User: How can a binder cover a small nonpolar patch of helix while accommodating the charged and polar groups around it? The target is methylated-DNA--protein-cysteine methyltransferase from Vibrionaceae.

Target sequence: MPNFDDQIYAVLIQIPSGKVTTYGDVAKLAGFPRHARHVGKLLGSLPKDSKLPWFRVINSSGMISLKGESFVRQREKLLDDGVEVKENGAVSLRRFKWDGEPA

Starting 73-residue minibinder: STLEFAQLFVRFRSHPEEYTEEEVRREFREMIERAGDPRRLLAVAERSKELLPSAISEFLYRIVKELVEEELR

Co-folded model of the target and the binder:
């Protein structure tokens, strides 16, 4: 997968504040449409001080898929970003999903 | 597109030994000259520098800024 990480990072950079997308859509936009699981693995391996907006990526059901402390951290970052997140981690894709078009 | 530009910026940042400064300038200039609004590409470079901070990102941003300013003159 040459340049997989770079392509994913470029997509992350483009996700607007206040919007979310899905692991599958990140993979598709990056040119690797069958690699949603690899996107999740890459985002999970980012340093804790990363400035990349990993928290704007949720699953296709509109849910934070992380558990425990990671769930709490992602939910807090989304709320700070202006995205409504229910107690169970649900986000309205109808309201908050990025359409994939640059700002 | 701004995604294509972000992809190029990140590629240069991640693989600095694969490209000369001349090659970097040429590739960026080509995209900037074809842009409908070069200022959008400068905004992408600024965001990329902020989200992926490094000495290389600062260098790339300065190149993009210089080339966009040239284009707008």
């Amino acid at each position: 997968m040459p340049n997989f990480d770079d392509q994913i990072y470029a997509v992350l950079i483009q996700i607007p504040s206040g919007k979310v997308t899905t692991y599958g859509d990140v993979a598709k936009l990056a040119g690797f449409p069958r690699h949603a699981r690899h996107v999740g693995k890459l985002l999970g391996s980012l340093p804790k001080d990363s400035k990349l907006p990993w928290f704007r990526v949720i699953n296709s059901s509109g849910m934070i898929s992380l558990k425990g402390e990671s769930f709490v951290r992602q939910r807090e970052k989304l709320l700070d970003d202006g995205v409504e997140v229910k107690e169970n981690g649900a986000v309205s894709l109808r309201r908050f999903k990025w359409d994939g078009e640059p700002a | 597109s701004t995604l294509e530009f972000a992809q190029l910026f990140v590629r240069f940042r991640s693989h600095p030994e694969e490209y000369t400064e001349e090659e970097v300038r040429r590739e960026f200039r080509e995209m900037i000259e074809r842009a409908g609004d070069p200022r959008r590409l400068l905004a992408v470079a600024e965001r990329s520098k902020e989200l992926l901070p490094s000495a290389i990102s600062e260098f790339l941003y300065r190149i993009v800024k210089e080339l966009v300013e040239e284009e707008l003159r």

Reply: It has to match the patch's shape and compensate any polar groups it shields from water. All structures and outcomes here are computed predictions, unverified by measurement.

User: Binder L3 rests on target A10 and V11, and binder V10 on target D6, Y9 and A10. Does the L3Y, V10Y mutant bind more tightly than the start?

Reply: No, predicted binding is far weaker, with no reliable pose. One or both tyrosines may be too bulky to lie against the target helix.

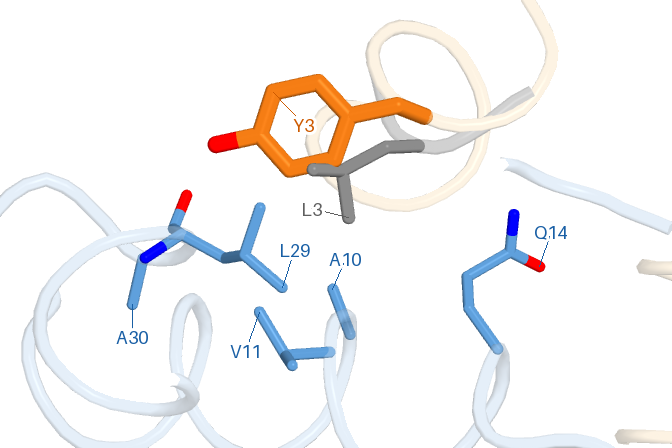
L3Y overlaid on the earlier pose near target A10 and V11, with the old side chain gray, the new orange and target residues blue. Here and below, any dashes link polar atoms that lie close in one sampled model; some don't hold up in repeat predictions, and the text doesn't count them.

User: Consider L51E, at a leucine touching target I13 and K51. Does it raise, lower or preserve binding?

Reply: It sharply lowers predicted binding, and the binder's placement becomes uncertain. Burying a carboxylate against I13 probably costs more than the lysine's attraction repays.

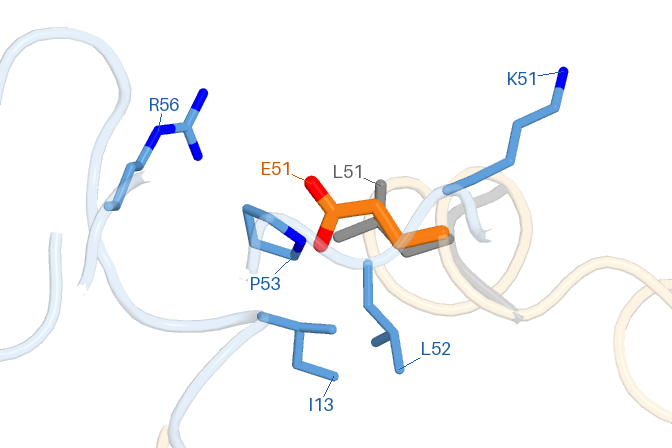
L51E near target I13 and K51.

User: Binder E27, in helix 2, has no lasting target contact. Is E27R harmful or helpful?

Reply: Helpful, the model suggests, and this mutant becomes the current lead. Binder R11 gains a hydrogen bond to target N3, but R27 itself finds no steady partner, so the benefit may be indirect.

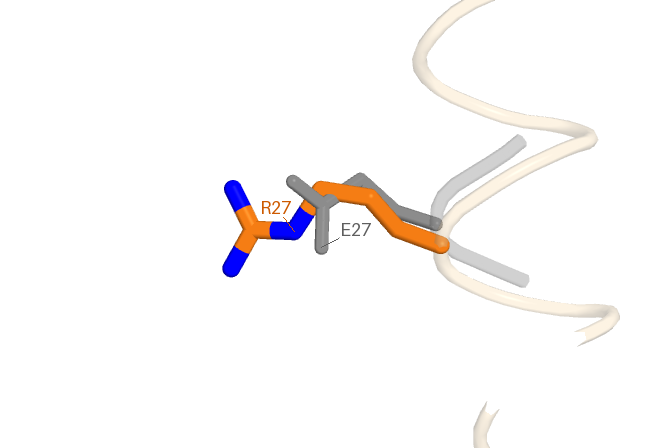
E27R, with no target residue close enough to draw.

User: Binder S14 hydrogen-bonds to target D6, while V44, S48 and E50 graze target Q14, I13 and K51, respectively. Do S14H, V44H, S48T and E50Q together tighten binding?

Reply: No, expected binding falls far below the current lead's. No dependable complex emerges, and the four effects cannot be separated.

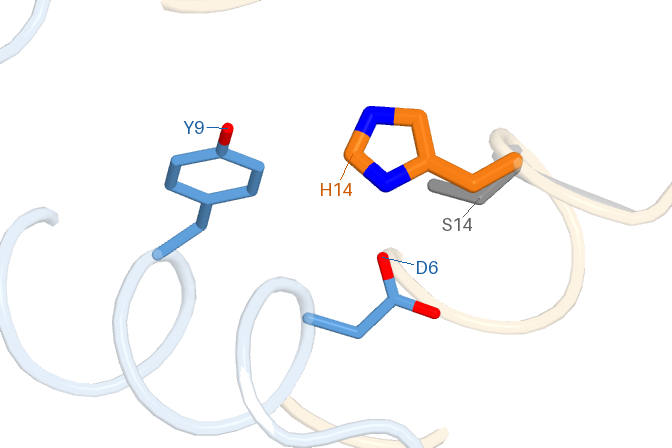
S14H near target D6 and Y9.

User: Consider S14D alone, replacing that same partner of target D6. What happens to binding?

Reply: Computed binding drops steeply. The aspartate only skims target D6 and Y9, probably because the two carboxylates repel.

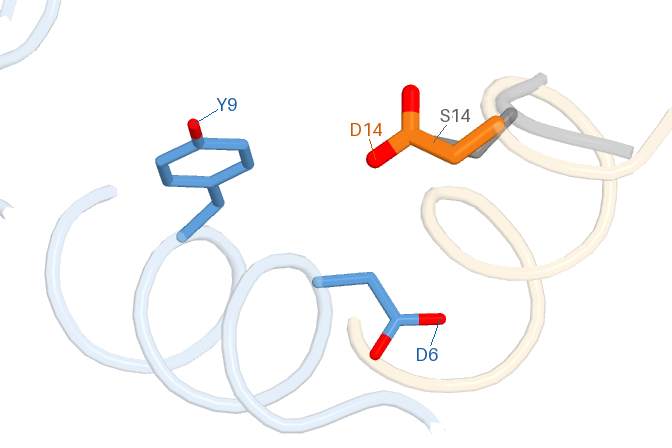
S14D near target D6 and Y9.

User: Binder L52, in a loop, meets target I13 and L52. Is L52Y harmful or helpful?

Reply: Very harmful, by prediction. The mutant has no convincing docking position, perhaps because a long, rigid ring cannot fit where leucine does.

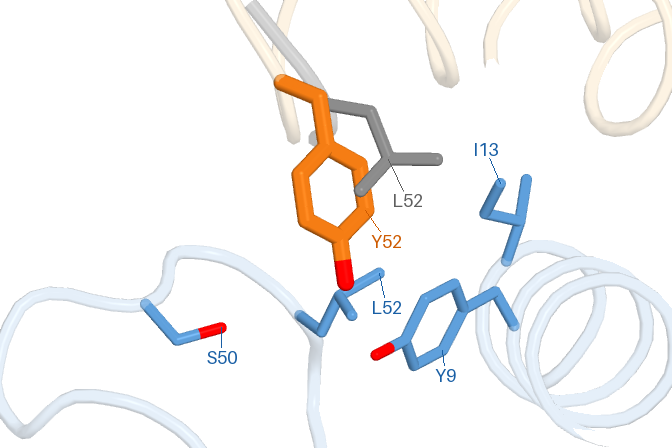
L52Y overlaid on the earlier pose near target I13 and L52.

User: Binder Q7 hydrogen-bonds to target Q7 and touches target A10; binder R11 bonds to target N3. Does the Q7A, R11H mutant bind more tightly?

Reply: Yes, much more tightly in the model, making it the current lead. A7 packs against target P2 and Q7. H11 nestles against target M1, P2 and D6, hydrogen-bonding to D6 and the M1 backbone, which binder Y19 now also engages.

Binder S14 and H15 lose their bonds to D6, and V10 leaves target A10. Gripping the target's N-terminus seems to outweigh these losses, though neither mutation can be credited alone.

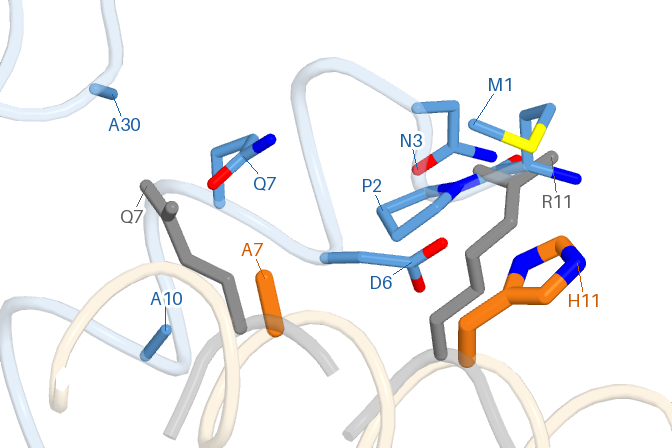
Q7A and R11H near target M1, P2, D6 and Q7.

User: Binder R47 lies on target I13 and bonds to the I13 and I15 backbones, near target R56. Does R47K raise, lower or preserve binding?

Reply: It roughly preserves predicted binding and is not carried forward. Lysine keeps both I13 interactions, and losing the I15 bond may be offset by less repulsion from R56.

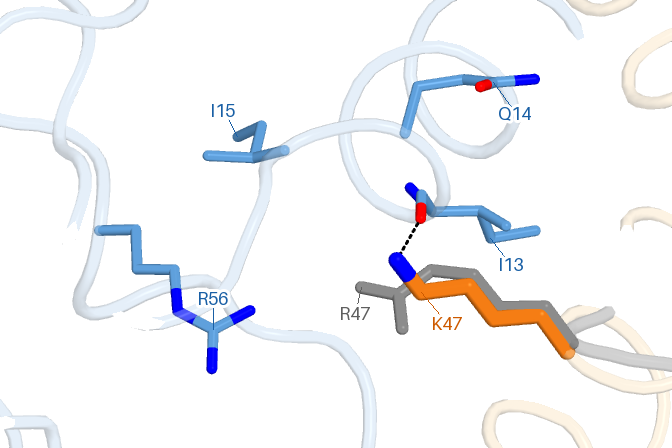
R47K near target I13, I15 and R56.

User: Is L3S, which removes the leucine from target A10 and V11, harmful or helpful?

Reply: Strongly harmful, according to the prediction. Serine hydrogen-bonds to target Q14, apparently a poor exchange for covering nonpolar surface.

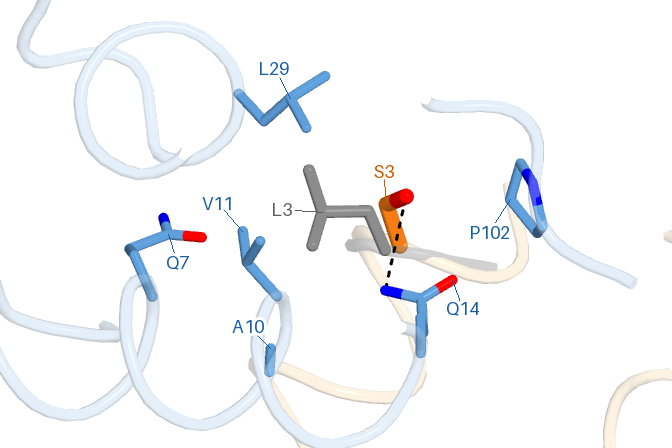
L3S near target A10, V11 and Q14.

User: Binder T2 bonds to target Q14 and touches target P102; binder S48 brushes target I13. Does the T2D, S48V mutant bind more tightly?

Reply: No, modelled binding is weaker. V48 packs against I13 and D2 retains P102, but the Q14 bond disappears, as does binder R47's bond to target I15. These losses may outweigh the added packing.

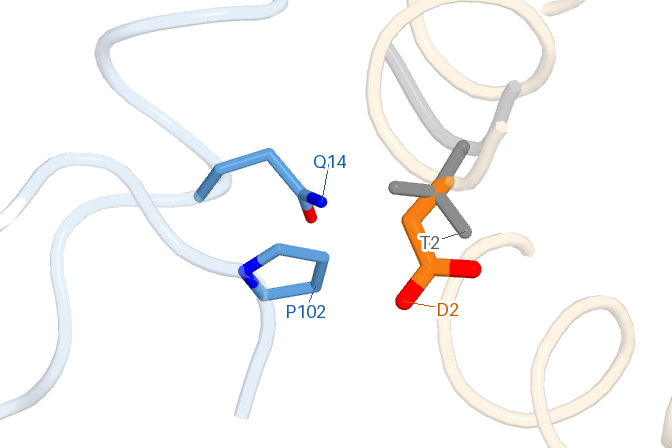
T2D near target Q14 and P102.

User: Consider L3I with L51V. The first leucine covers target A10 and V11, the second target I13 and K51. Which way does binding move?

Reply: Down, in the prediction. I3 keeps only V11 and V51 only I13, while contacts elsewhere are both gained and lost. Side chains that branch next to the backbone may spread less well over this surface.

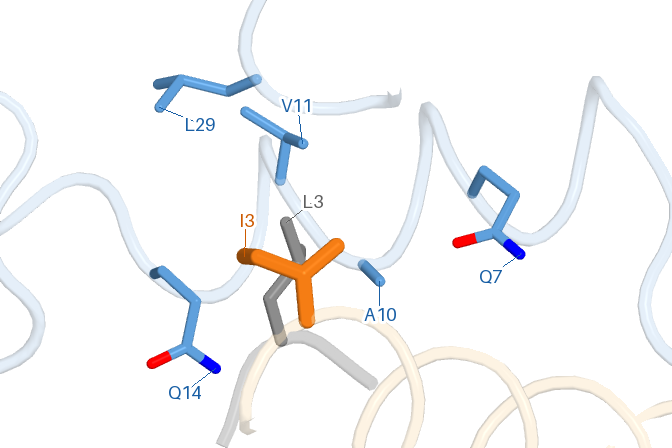
L3I near target A10 and V11.

User: Binder S48 scarcely reaches target I13. Does S48F hurt or help?

Reply: It is predicted to hurt badly, leaving no trustworthy pose. The gap beside I13 is probably too narrow for a phenyl ring.

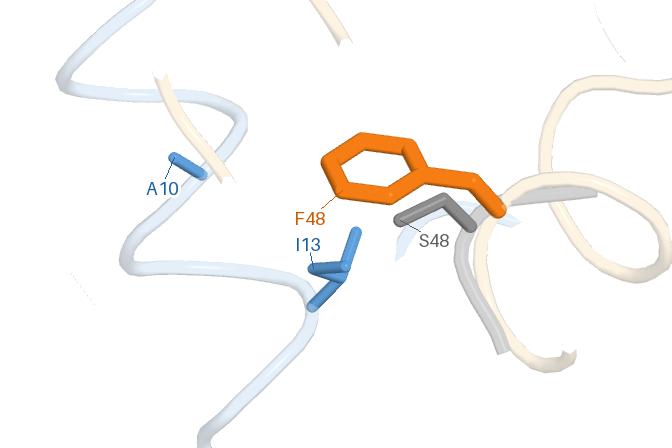
S48F near target A10 and I13.

User: Binder V10 sits against target D6 and Y9. Does V10M bind more tightly than the current lead?

Reply: No, computed binding is far weaker. Methionine additionally reaches target A10 and I13, but binder Y19 loses its bond to target M1. The longer side chain may disturb the seating of helix 1.

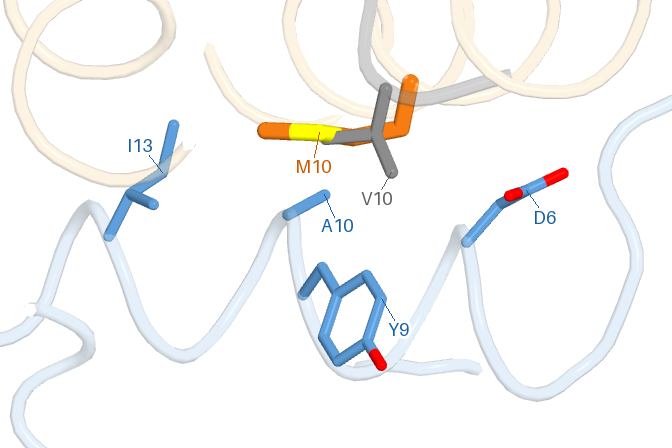
V10M near target D6, Y9, A10 and I13.

User: Consider L3I with S48I, changing the leucine on target A10 and V11 and the serine beside target I13. Is binding raised, lowered or preserved?

Reply: Greatly lowered, the model predicts. I48 meets I13, but I3 makes only glancing contacts and binder P53 leaves target K51. Extra bulk at 48 may compound a poorer fit at 3.

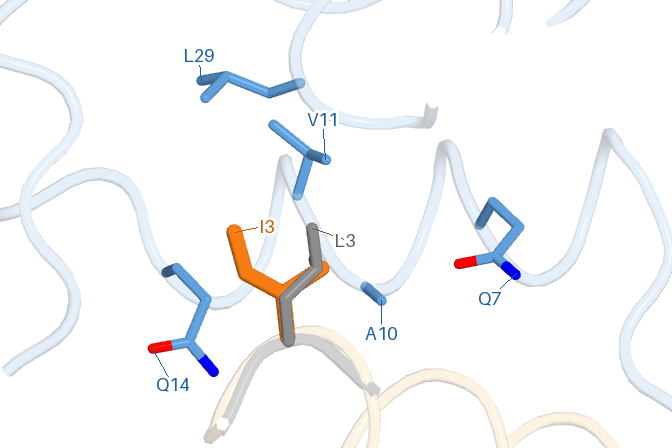
L3I near target A10, V11, Q14 and L29.

User: Binder T2 contacts target Q14 and P102, while binder R47, L51 and L52 together cover target I13, I15, K51 and L52. Is combining T2N, R47L, L51V and L52I harmful or helpful?

Reply: Severely harmful, by prediction, with no well-defined complex. Leucine cannot supply arginine's hydrogen bonds, although any of the four mutations could contribute.

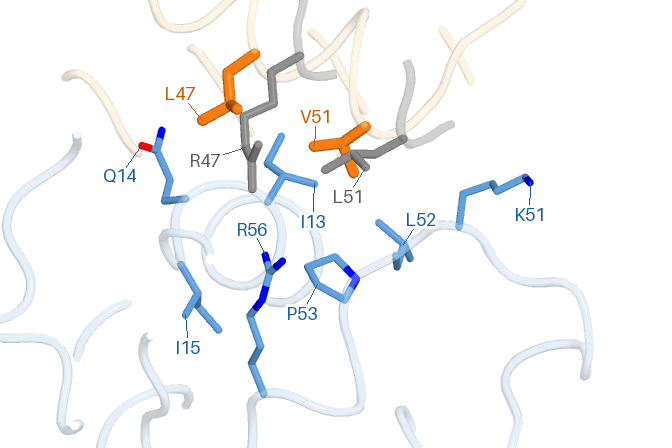
R47L and L51V near target I13, I15 and K51.

User: Binder H11 holds target M1, P2 and D6, and S48 grazes target I13. Does the H11K, S48A mutant bind more tightly?

Reply: No, it is expected to bind more weakly. K11 only brushes target N3 and D6, and A48 still grazes I13. Among other shifts, binder A7 and Y19 release the target's N-terminus, suggesting that histidine's ring helps organize this region.

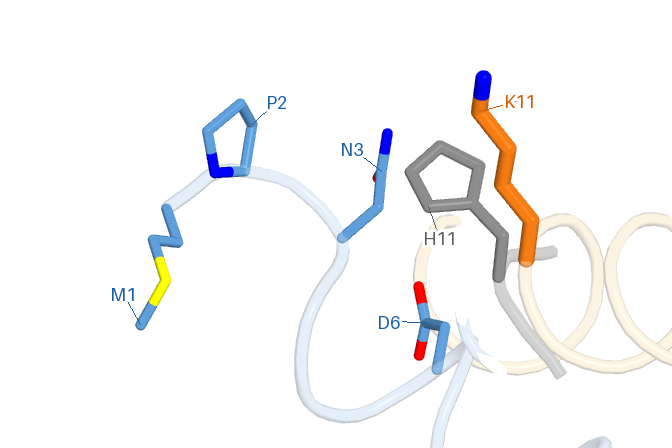
H11K near target M1, P2, N3 and D6.

User: Consider T2S, S14R, R40Q and I56T. Binder T2 contacts target Q14 and P102, S14 now just skims target D6, R40 brushes target P102 and A103, and I56 has no stable contact. How does binding respond?

Reply: Predicted binding rises, and this becomes the current lead. R14 forms a salt bridge with D6 and lies against target Y9. S2 keeps P102 but not the Q14 bond, and neither Q40 nor T56 steadily touches the target. The charge pair is a plausible cause, consistent with S14D, but is not isolated here.

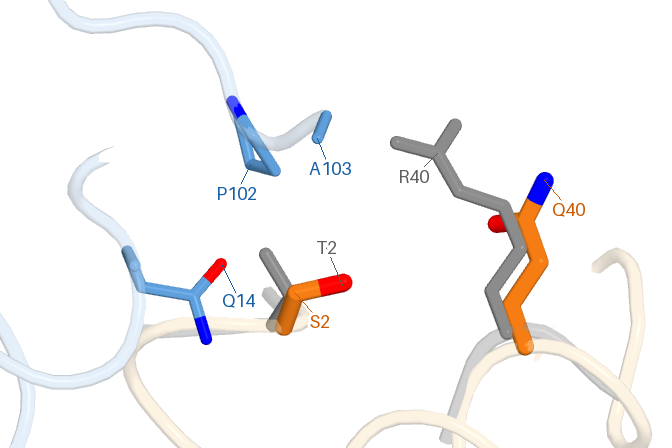
T2S and R40Q near target Q14, P102 and A103.

User: Binder A6 touches target A10, L8 grazes target P2, H11 bonds to target M1 and D6, and Y19 also bonds to M1. Are A6L, L8M, H11F and Y19E together harmful or helpful?

Reply: Very harmful, in the model. L6 extends to target I13 and Q14, M8 meets P2, and F11 covers M1 and P2, but the hydrogen bonds from positions 11 and 19 vanish. Added nonpolar contact seemingly cannot replace them.

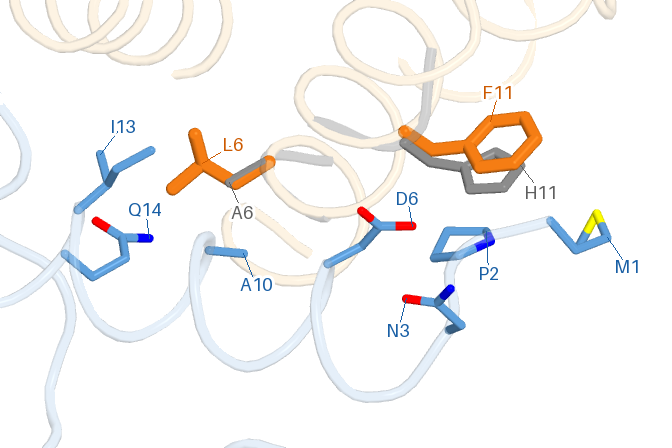
H11F and A6L near target M1, P2, D6 and A10.

User: Which design is best overall?

Reply: The one carrying T2S, Q7A, R11H, S14R, E27R, R40Q and I56T, predicted to bind far better than the start.

Its sequence: SSLEFAALFVHFRRHPEEYTEEEVRRRFREMIERAGDPRQLLAVAERSKELLPSATSEFLYRIVKELVEEELR

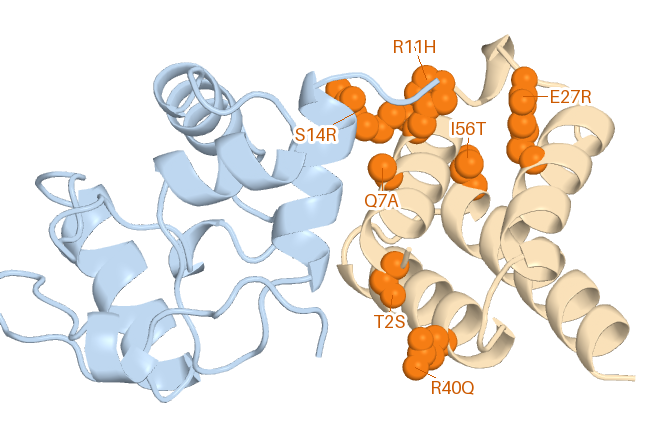
The final complex, with the target pale blue, the binder pale orange and side chains that differ from the start as orange spheres.

User: What does this target want from a binder?

Reply: The predictions favor closely fitted aliphatic side chains: binder L3 on target A10 and V11, V10 on target D6 and Y9, and leucines at 51 and 52 on target I13 and L52. Around these, they favor small A7 with hydrogen-bonding H11 and Y19 at the target's N-terminus, arginine at 14 facing target D6, and arginine or lysine at 47 reaching the target backbone. Away from the interface, they prefer arginine to glutamate at 27.

They argue against acids at binder positions 14 and 51, serine at 3, a longer side chain at 10, and aromatic rings at 48 and 52.